A helical minibinder against a Halalkalibacterium halodurans reductase

The site on this riboflavin-biosynthesis reductase mixes two kinds of chemistry. Nonpolar side chains and a glycine make a greasy patch on its helices, while acidic and basic residues lie around the rim. A binder has to cover the patch without burying those charges unpartnered. Nothing here was tested at the bench: the structures and all effects on binding are computed predictions.

Target sequence: MLFPYKSAQRKIAMGLISFMPKEKEIKKLQKTIDLYEKETEWELFLWKVEDDYVAVIGVCHLANGDAELHHLGVNPSFRQEGLGKRLIEEVKRRLEGRLLPTKETRAFFDVCQDD

Starting binder, 63 residues: QSREDYRQAFRIFERFVDIYENGTPEEARAYKESELEANPRLREAMANLTKLIAAFVEEDANQ

In silico complex, binder last:
């Protein structure tokens, strides 16, 4: 199930974001999570299965009601689950506008648009 | 089995972040050495998470 990020999950969220290609340094991860904590346009969600947080999705809301998909990280041991697609669809359902890819998420986004 | 390996990797990673943020560089290096040396299997299963811990020394060494 999809849950809004809270600061109690800071460390697990950093670990899930680290699956993104540009999030491979601790200081970069700190900057990224601080952005989600400090800026109201930036919104992060975690996906929980039983007692484990296993995926993360992060967006930046735009003034026109659209949102940009900036982060998507999925625990590799959840193969066959289609969690990336579910996270994208759940975020889309919560938006008034469109969910748009960014350079970093385009490949994931395009795969999830099939079907 | 792979899920339990990821659970352990996340516990190690979370502990490292806690030490990195709230401790000293010496404590972070000691934790890196103890956990990476003790858990070589985790390097293959969880390259991304263990790479973050292993790369810590490179950044601090440049300061």
């Amino acid at each position: 199930m999809l849950f809004p990020y809270k600061s109690a999950q800071r460390k697990i969220a950093m670990g899930l974001i680290s699956f993104m290609p540009k999030e491979k340094e601790i200081k970069k991860l700190q900057k990224t999570i601080d952005l989600y904590e400090k800026e109201t346009e930036w919104e992060l969600f975690l996906w929980k299965v039983e007692d484990d947080y296993v995926a993360v999705i992060g967006v930046c809301h735009l003034a026109n009601g659209d949102a940009e998909l900036h982060h998507l990280g999925v625990n590799p041991s959840f193969r066959q689950e289609g969690l990336g697609k579910r996270l994208i669809e759940e975020v889309k359902r919560r938006l008034e506008g469109r969910l748009l890819p960014t350079k970093e998420t385009r490949a994931f986004f395009d795969v999830c648009q099939d079907d | 089995q792979s899920r339990e390996d990821y659970r352990q990797a996340f516990r190690i990673f979370e502990r490292f972040v806690d030490i990195y943020e709230n401790g000293t560089p010496e404590e972070a290096r000691a934790y890196k050495e103890s956990e990476l040396e003790a858990n070589p299997r985790l390097r293959e299963a969880m390259a991304n998470l263990t790479k973050l811990i292993a790369a810590f020394v490179e950044e601090d060494a440049n300061q």

The binder presents its first and third helices to the site. Each step modifies the best design so far, the template, and is judged against it.

Step 1. F10L changes a binder residue in helix 1, where the phenylalanine rests on the target's Ile12, Gly15, Leu16 and Phe19. With leucine in place, the target is predicted to be engaged far worse than by the starting design. No reliable bound arrangement emerges. Leucine is just as nonpolar but shorter and branched, so it probably cannot span this patch.

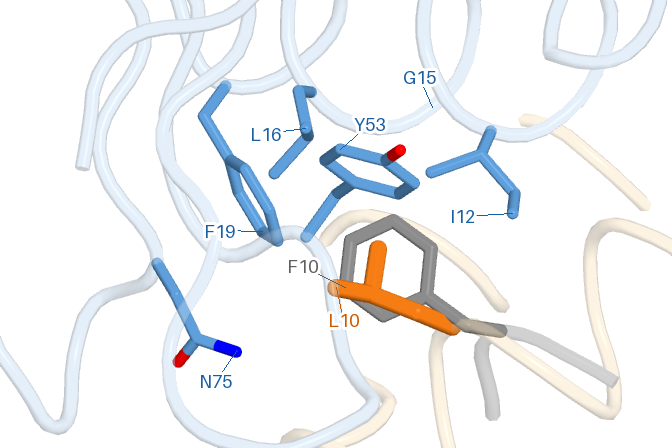
F10L beside the target's Ile12, Gly15, Leu16 and Phe19, with the old side chain gray, the new one orange and target residues blue. Each close-up shows one of several predicted models, with close polar atoms joined by dashes; the description keeps to bonds found in a majority of the models.

Step 2. L49F enlarges a helix 3 side chain that only grazes the target's Gly15 and Ser18. The change greatly increases predicted affinity, and this design becomes the template. The ring packs against target Gly15 and Phe19; elsewhere, binder Phe10 reaches Asn75 and binder Asn48 hydrogen-bonds to Ser18. Glycine leaves a hollow on a helix surface, which the larger ring plausibly helps to fill.

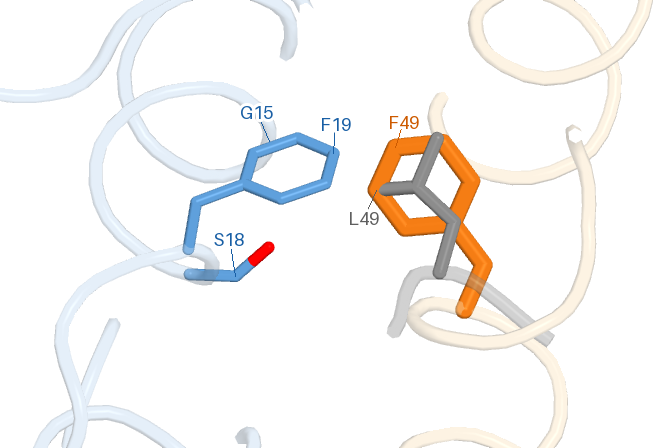
L49F with the target's Gly15, Ser18 and Phe19.

Step 3. F13L replaces the helix 1 ring that lies on the target's Met14 and Gly15. Compared with the template, it is predicted to reduce affinity sharply. The binder no longer has a convincing placement. A flat face can lie close against the backbone at a glycine, and leucine's forked end may be a poor substitute.

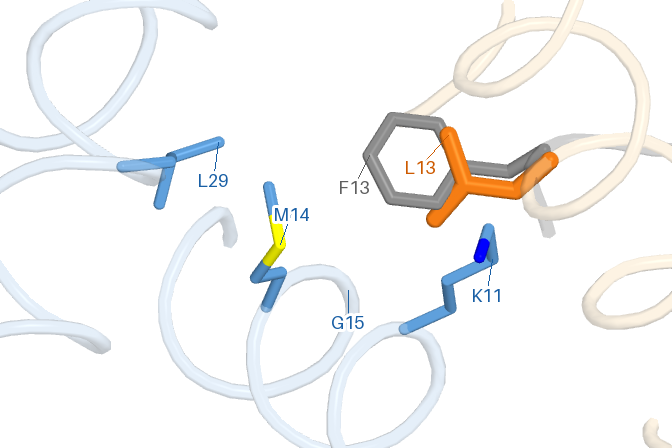
F13L near the target's Lys11, Met14, Gly15 and Leu29.

Step 4. N48D and A55R are made together in helix 3. Asn48 hydrogen-bonds to the target's Ser18 and Lys24 and leans on Phe19, while Ala55 has no lasting contact. The pair yields a binder expected to grip much less firmly, and is discarded. Asp48 merely brushes target Phe19 and Pro76, and Arg55 brushes Lys24 and Glu25. Binder Asp18 gains a salt bridge to Lys11, but Phe10 leaves Asn75. Trading a hydrogen-bonding amide for a charge beside a nonpolar ring could be costly, though the two changes are not separated here.

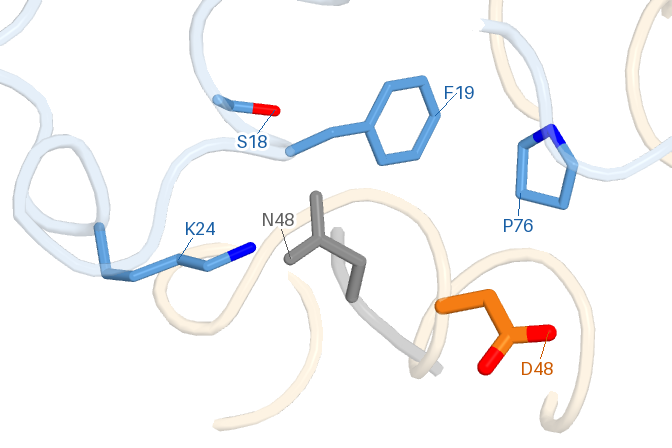
N48D among the target's Ser18, Phe19, Lys24 and Pro76.

Step 5. A55R is now paired with F56Q; neither original residue touches the target consistently. Together they strengthen predicted binding, and both enter the template. Arg55 packs along the target's Glu25 and forms a salt bridge with it, and Gln56 rests on Ile26, although binder Leu52 loses Leu29. Extending the interface along helix 3 probably helps, but the gain belongs to the pair. Arginine is evidently acceptable here, which points suspicion in step 4 toward N48D.

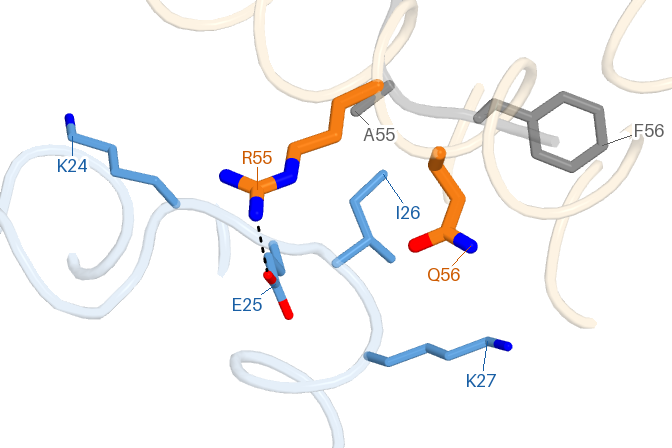
A55R and F56Q beside the target's Lys24, Glu25, Ile26 and Lys27.

Step 6. The binder is changed by F10M and E14M. Phe10 covers the nonpolar patch and reaches the target's Asn75, and Glu14 lies against Lys11 and Ile12. What follows for predicted binding is no net effect, so the template stands. Both methionines keep those contacts, apart from Asn75. Unless the changes offset each other, position 10 can do without a ring, perhaps because methionine has the reach and flexibility that leucine lacks.

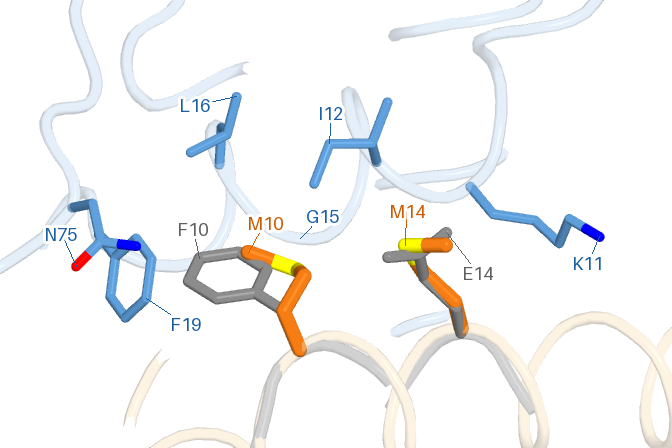
F10M and E14M with the target's Lys11, Ile12, Gly15, Leu16 and Phe19.

Step 7. Y20L and F49L remove two rings: Tyr20 from the target's Ile26, and Phe49 from Gly15 and Phe19. With both in place, the modelled binder engages the target far worse than the template does. Leu20 still packs on Ile26 and binder Leu52 regains Leu29, but Leu49 again only skims Gly15 and Ser18. Since this reverses step 2, position 49 is the likelier cause.

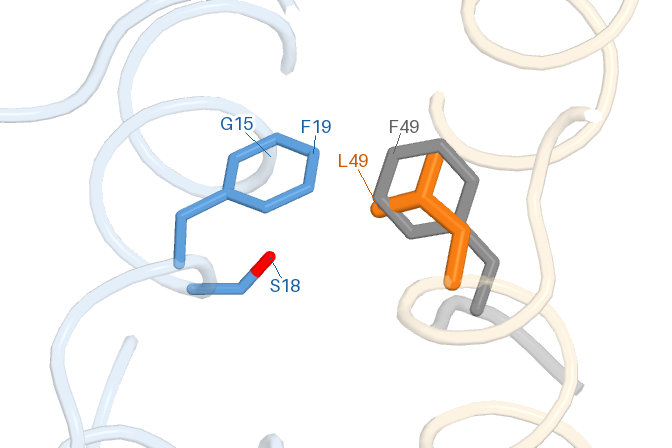
F49L with the target's Gly15, Ser18 and Phe19.

Step 8. V17D puts an acid into helix 1 where valine packs against the target's Lys11 and Met14. The change markedly decreases computed affinity, leaving no trustworthy complex. A nearby lysine might seem a good partner, but valine presumably touches its hydrocarbon stem. A carboxylate there would have to shed water against nonpolar atoms.

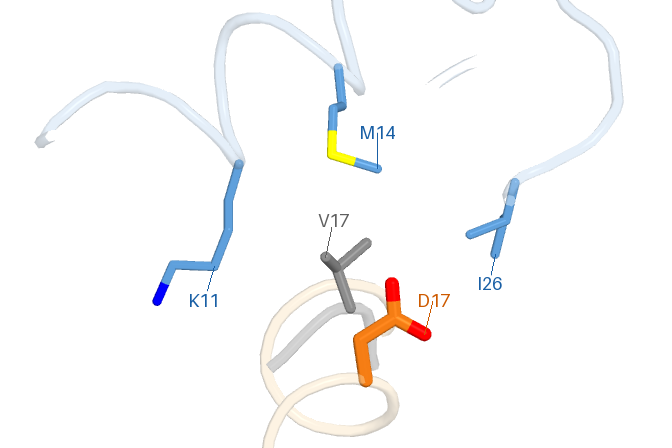
V17D laid onto the template's pose, with the target's Lys11, Met14 and Ile26.

Step 9. F13H substitutes imidazole for the phenyl ring, which in this template contacts the target's Met14, Gly15 and Ile26. It is predicted to reduce affinity severely, and the binder's position becomes uncertain. Flatness alone seems insufficient: histidine is smaller and brings polar nitrogens to a greasy surface.

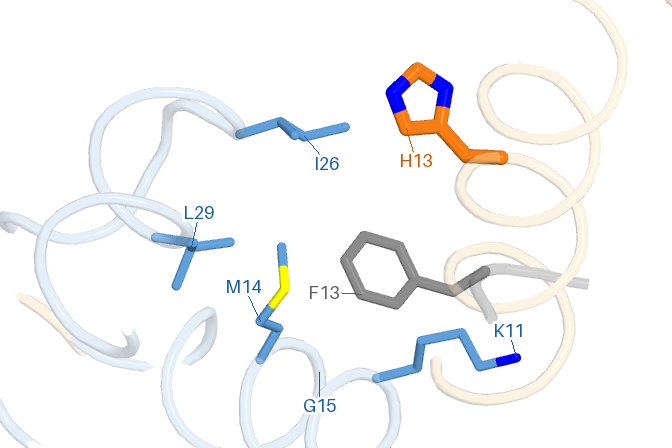
F13H laid onto the template's pose, with the target's Met14, Gly15, Ile26 and Leu29.

Step 10. I53L swaps isomers at a helix 3 position with no persistent target contact. It yields a binder predicted to hold the target far less firmly. Leu53 makes no steady contact either; binder Arg7 now packs on Asp52, while Phe10 loses Asn75. These shifts do not explain so large a loss. Altered packing between the binder's own helices is one possibility.

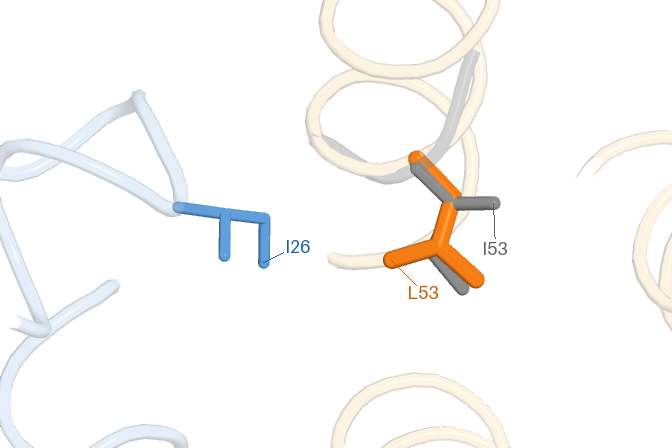
I53L with the target's Ile26.

Step 11. R55W replaces the arginine that lies along the target's Glu25 and pairs with its charge. It leaves predicted binding essentially unchanged and is not kept. Tryptophan packs on Glu25 without a salt bridge. Binder Gln56 gains a hydrogen bond to the backbone of Ile26, while Asn48 loses one to the backbone of Ser18. Covering Glu25 may matter as much as neutralizing it.

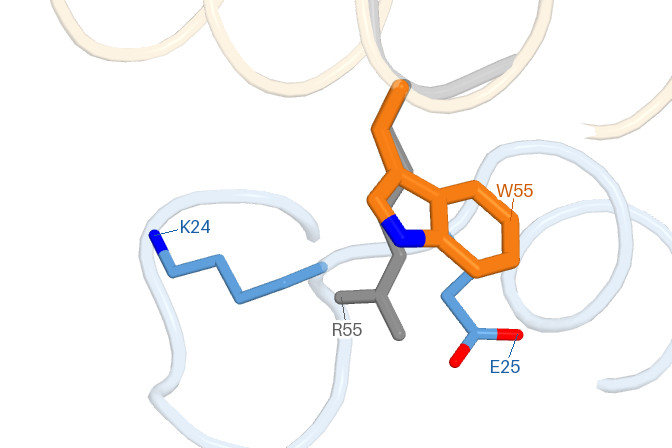
R55W beside the target's Lys24 and Glu25.

Step 12. The same arginine, packed and ion-paired with target Glu25, is changed by R55Y. The computed result is again no appreciable effect, and arginine stays. Tyrosine also rests on Glu25, and binder Asn48 again loses its bond to the Ser18 backbone. The salt bridge appears dispensable when a large side chain takes its place.

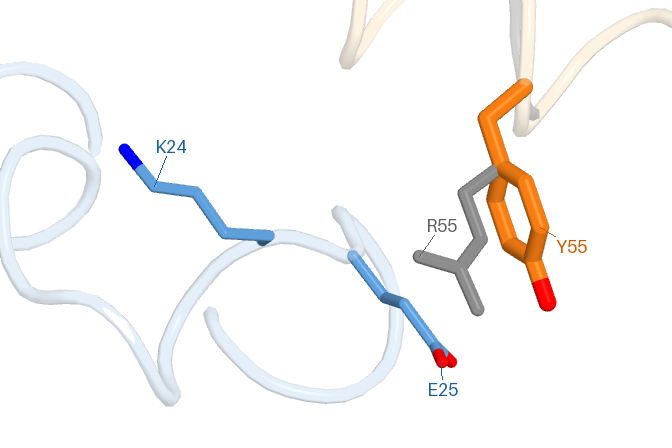
R55Y beside the target's Lys24 and Glu25.

Step 13. S2N alters the start of helix 1, where serine scarcely reaches the target's Ser77. With asparagine in place, the target is predicted to be engaged about as well as before, and the template is retained. The contact remains marginal, as might be expected for two small polar residues at an exposed edge.

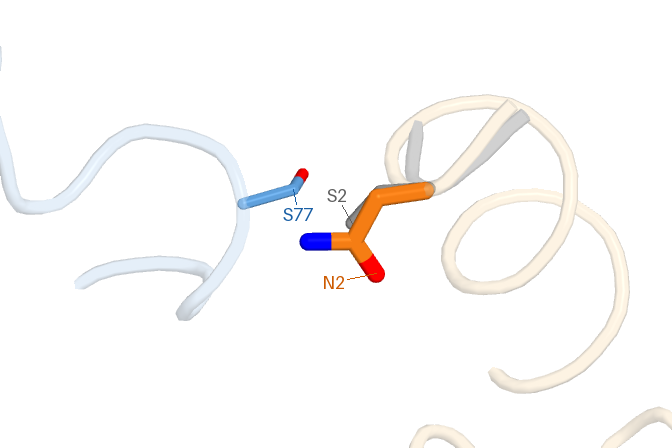
S2N near the target's Ser77.

Step 14. Y20L is made alone, replacing the tyrosine that sits on the target's Ile26. The change increases predicted affinity and joins the template. Leucine keeps the Ile26 contact, and binder Asp18 now packs against Lys11. A compact aliphatic group may fit Ile26 more comfortably, though the contacts say little about why. The result supports F49L as the source of the loss in step 7.

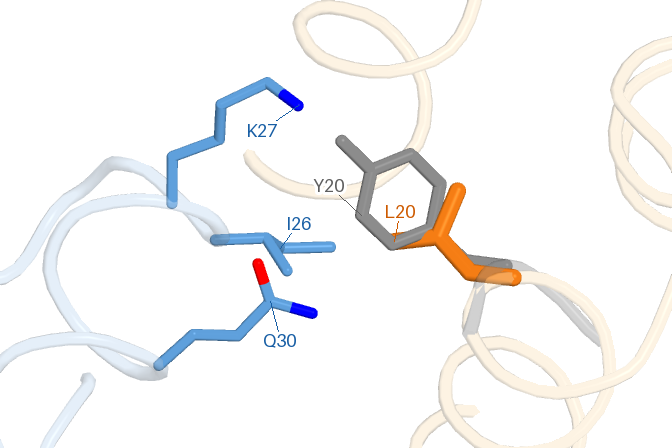
Y20L with the target's Ile26, Lys27 and Gln30.

Step 15. F13M puts a flexible chain in place of the ring on the target's Met14, Gly15 and Ile26. Relative to the template, it is predicted to reduce affinity greatly, with no dependable docking. Leucine, histidine and methionine all fall short here, suggesting that this spot needs a side chain at once broad, flat and nonpolar.

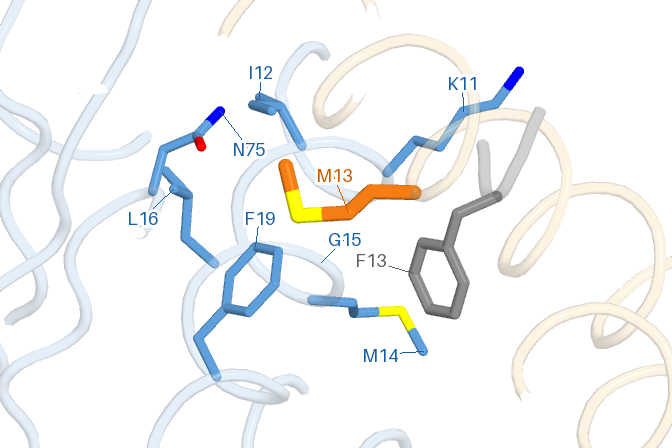
F13M with target residues including Lys11, Met14 and Gly15.

Step 16. Y6F and E14Q remove a hydroxyl and a charge from helix 1. Tyr6 packs on the target's Pro76 and Ser77, and Glu14 on Lys11 and Ile12. The resulting binder is expected to grip about as firmly, and neither change is adopted. Both new residues keep the same partners, so these positions probably contribute mainly through packing.

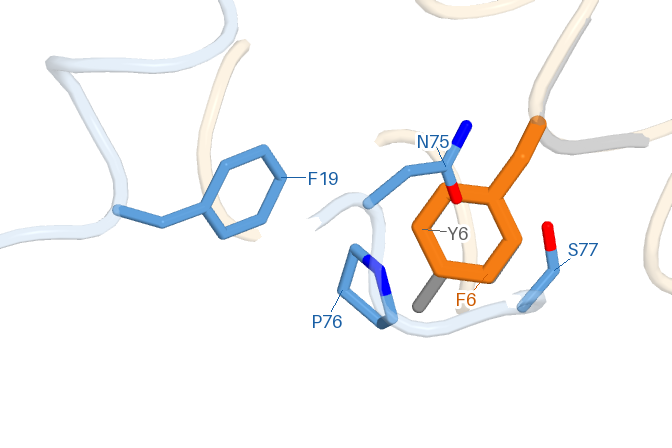
Y6F with the target's Phe19, Asn75, Pro76 and Ser77.

Step 17. R3N shortens an arginine that packs on the target's Ser77 and Phe78, hydrogen-bonds to the Ser77 backbone and forms a salt bridge with Glu81. It substantially weakens predicted binding. Asparagine only just reaches Ser77 and Phe78, and far away, binder Arg55 loses its hold on Glu25. Arginine's length and charge probably anchor this end, helping to seat the whole binder.

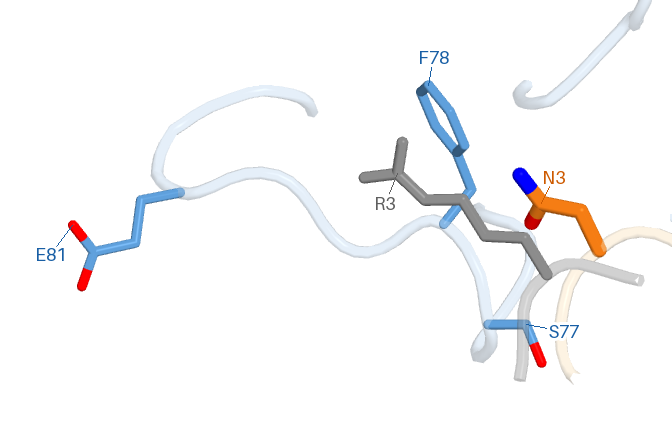
R3N with the target's Ser77, Phe78 and Glu81.

Step 18. The binder is changed by E21P, late in helix 1, where glutamate forms a salt bridge with the target's Arg10 and a hydrogen bond with Gln30. What follows is severe impairment of predicted binding, with no credible bound structure. Proline can make neither interaction and may also distort the helix; the two costs cannot be told apart.

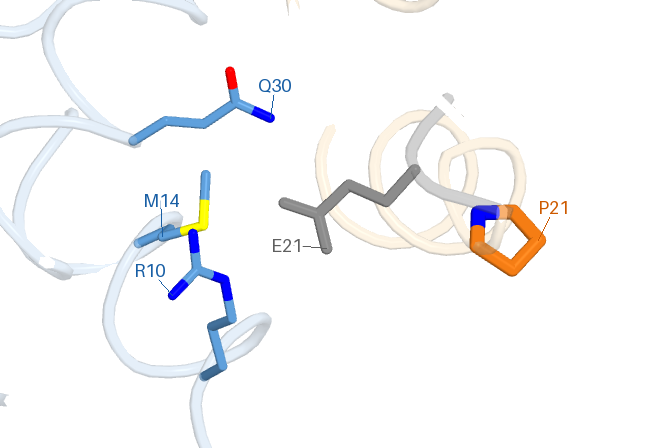
E21P with the target's Arg10, Met14 and Gln30.

The best design overall is that of step 14. It carries Y20L, L49F, A55R and F56Q, and is predicted to bind far better than the starting design, with a confidently modelled interface.

Final binder: QSREDYRQAFRIFERFVDILENGTPEEARAYKESELEANPRLREAMANFTKLIARQVEEDANQ

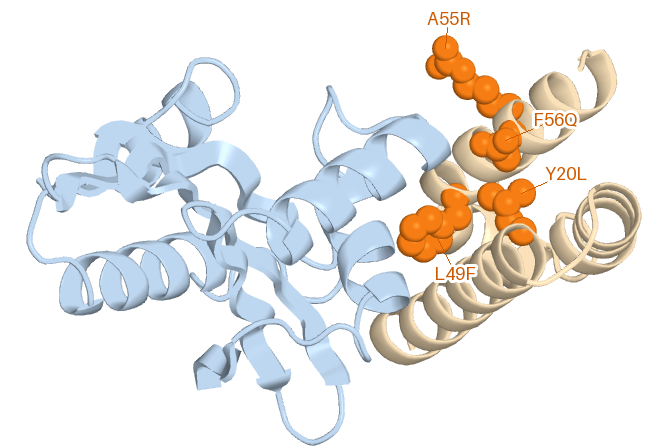
The final complex, with the target pale blue, the binder pale orange and side chains that differ from the start as orange spheres.

The predictions favor close nonpolar packing around the target's Gly15. On the binder, that means phenylalanine at 13 and 49, and a long hydrophobic side chain at 10, either phenylalanine or apparently methionine. Leucine is disfavored at all three, yet preferred to tyrosine at 20, against target Ile26. Position 17 is better with valine than with an acid, and Ile53 is best preserved despite having no steady target contact.

At the rim, the predictions favor keeping binder Arg3 for the target's Ser77, Phe78 and Glu81, Glu21 for Arg10 and Gln30, and probably the neutral amide of Asn48 for Ser18 and Lys24. Arginine, tryptophan and tyrosine serve about equally at 55 against Glu25, alongside Gln56 on Ile26, and positions 2, 6 and 14 accept the changes tried. What they caution against is shrinking the central rings, placing charge against nonpolar surface, shortening Arg3, or putting proline into the binding helix.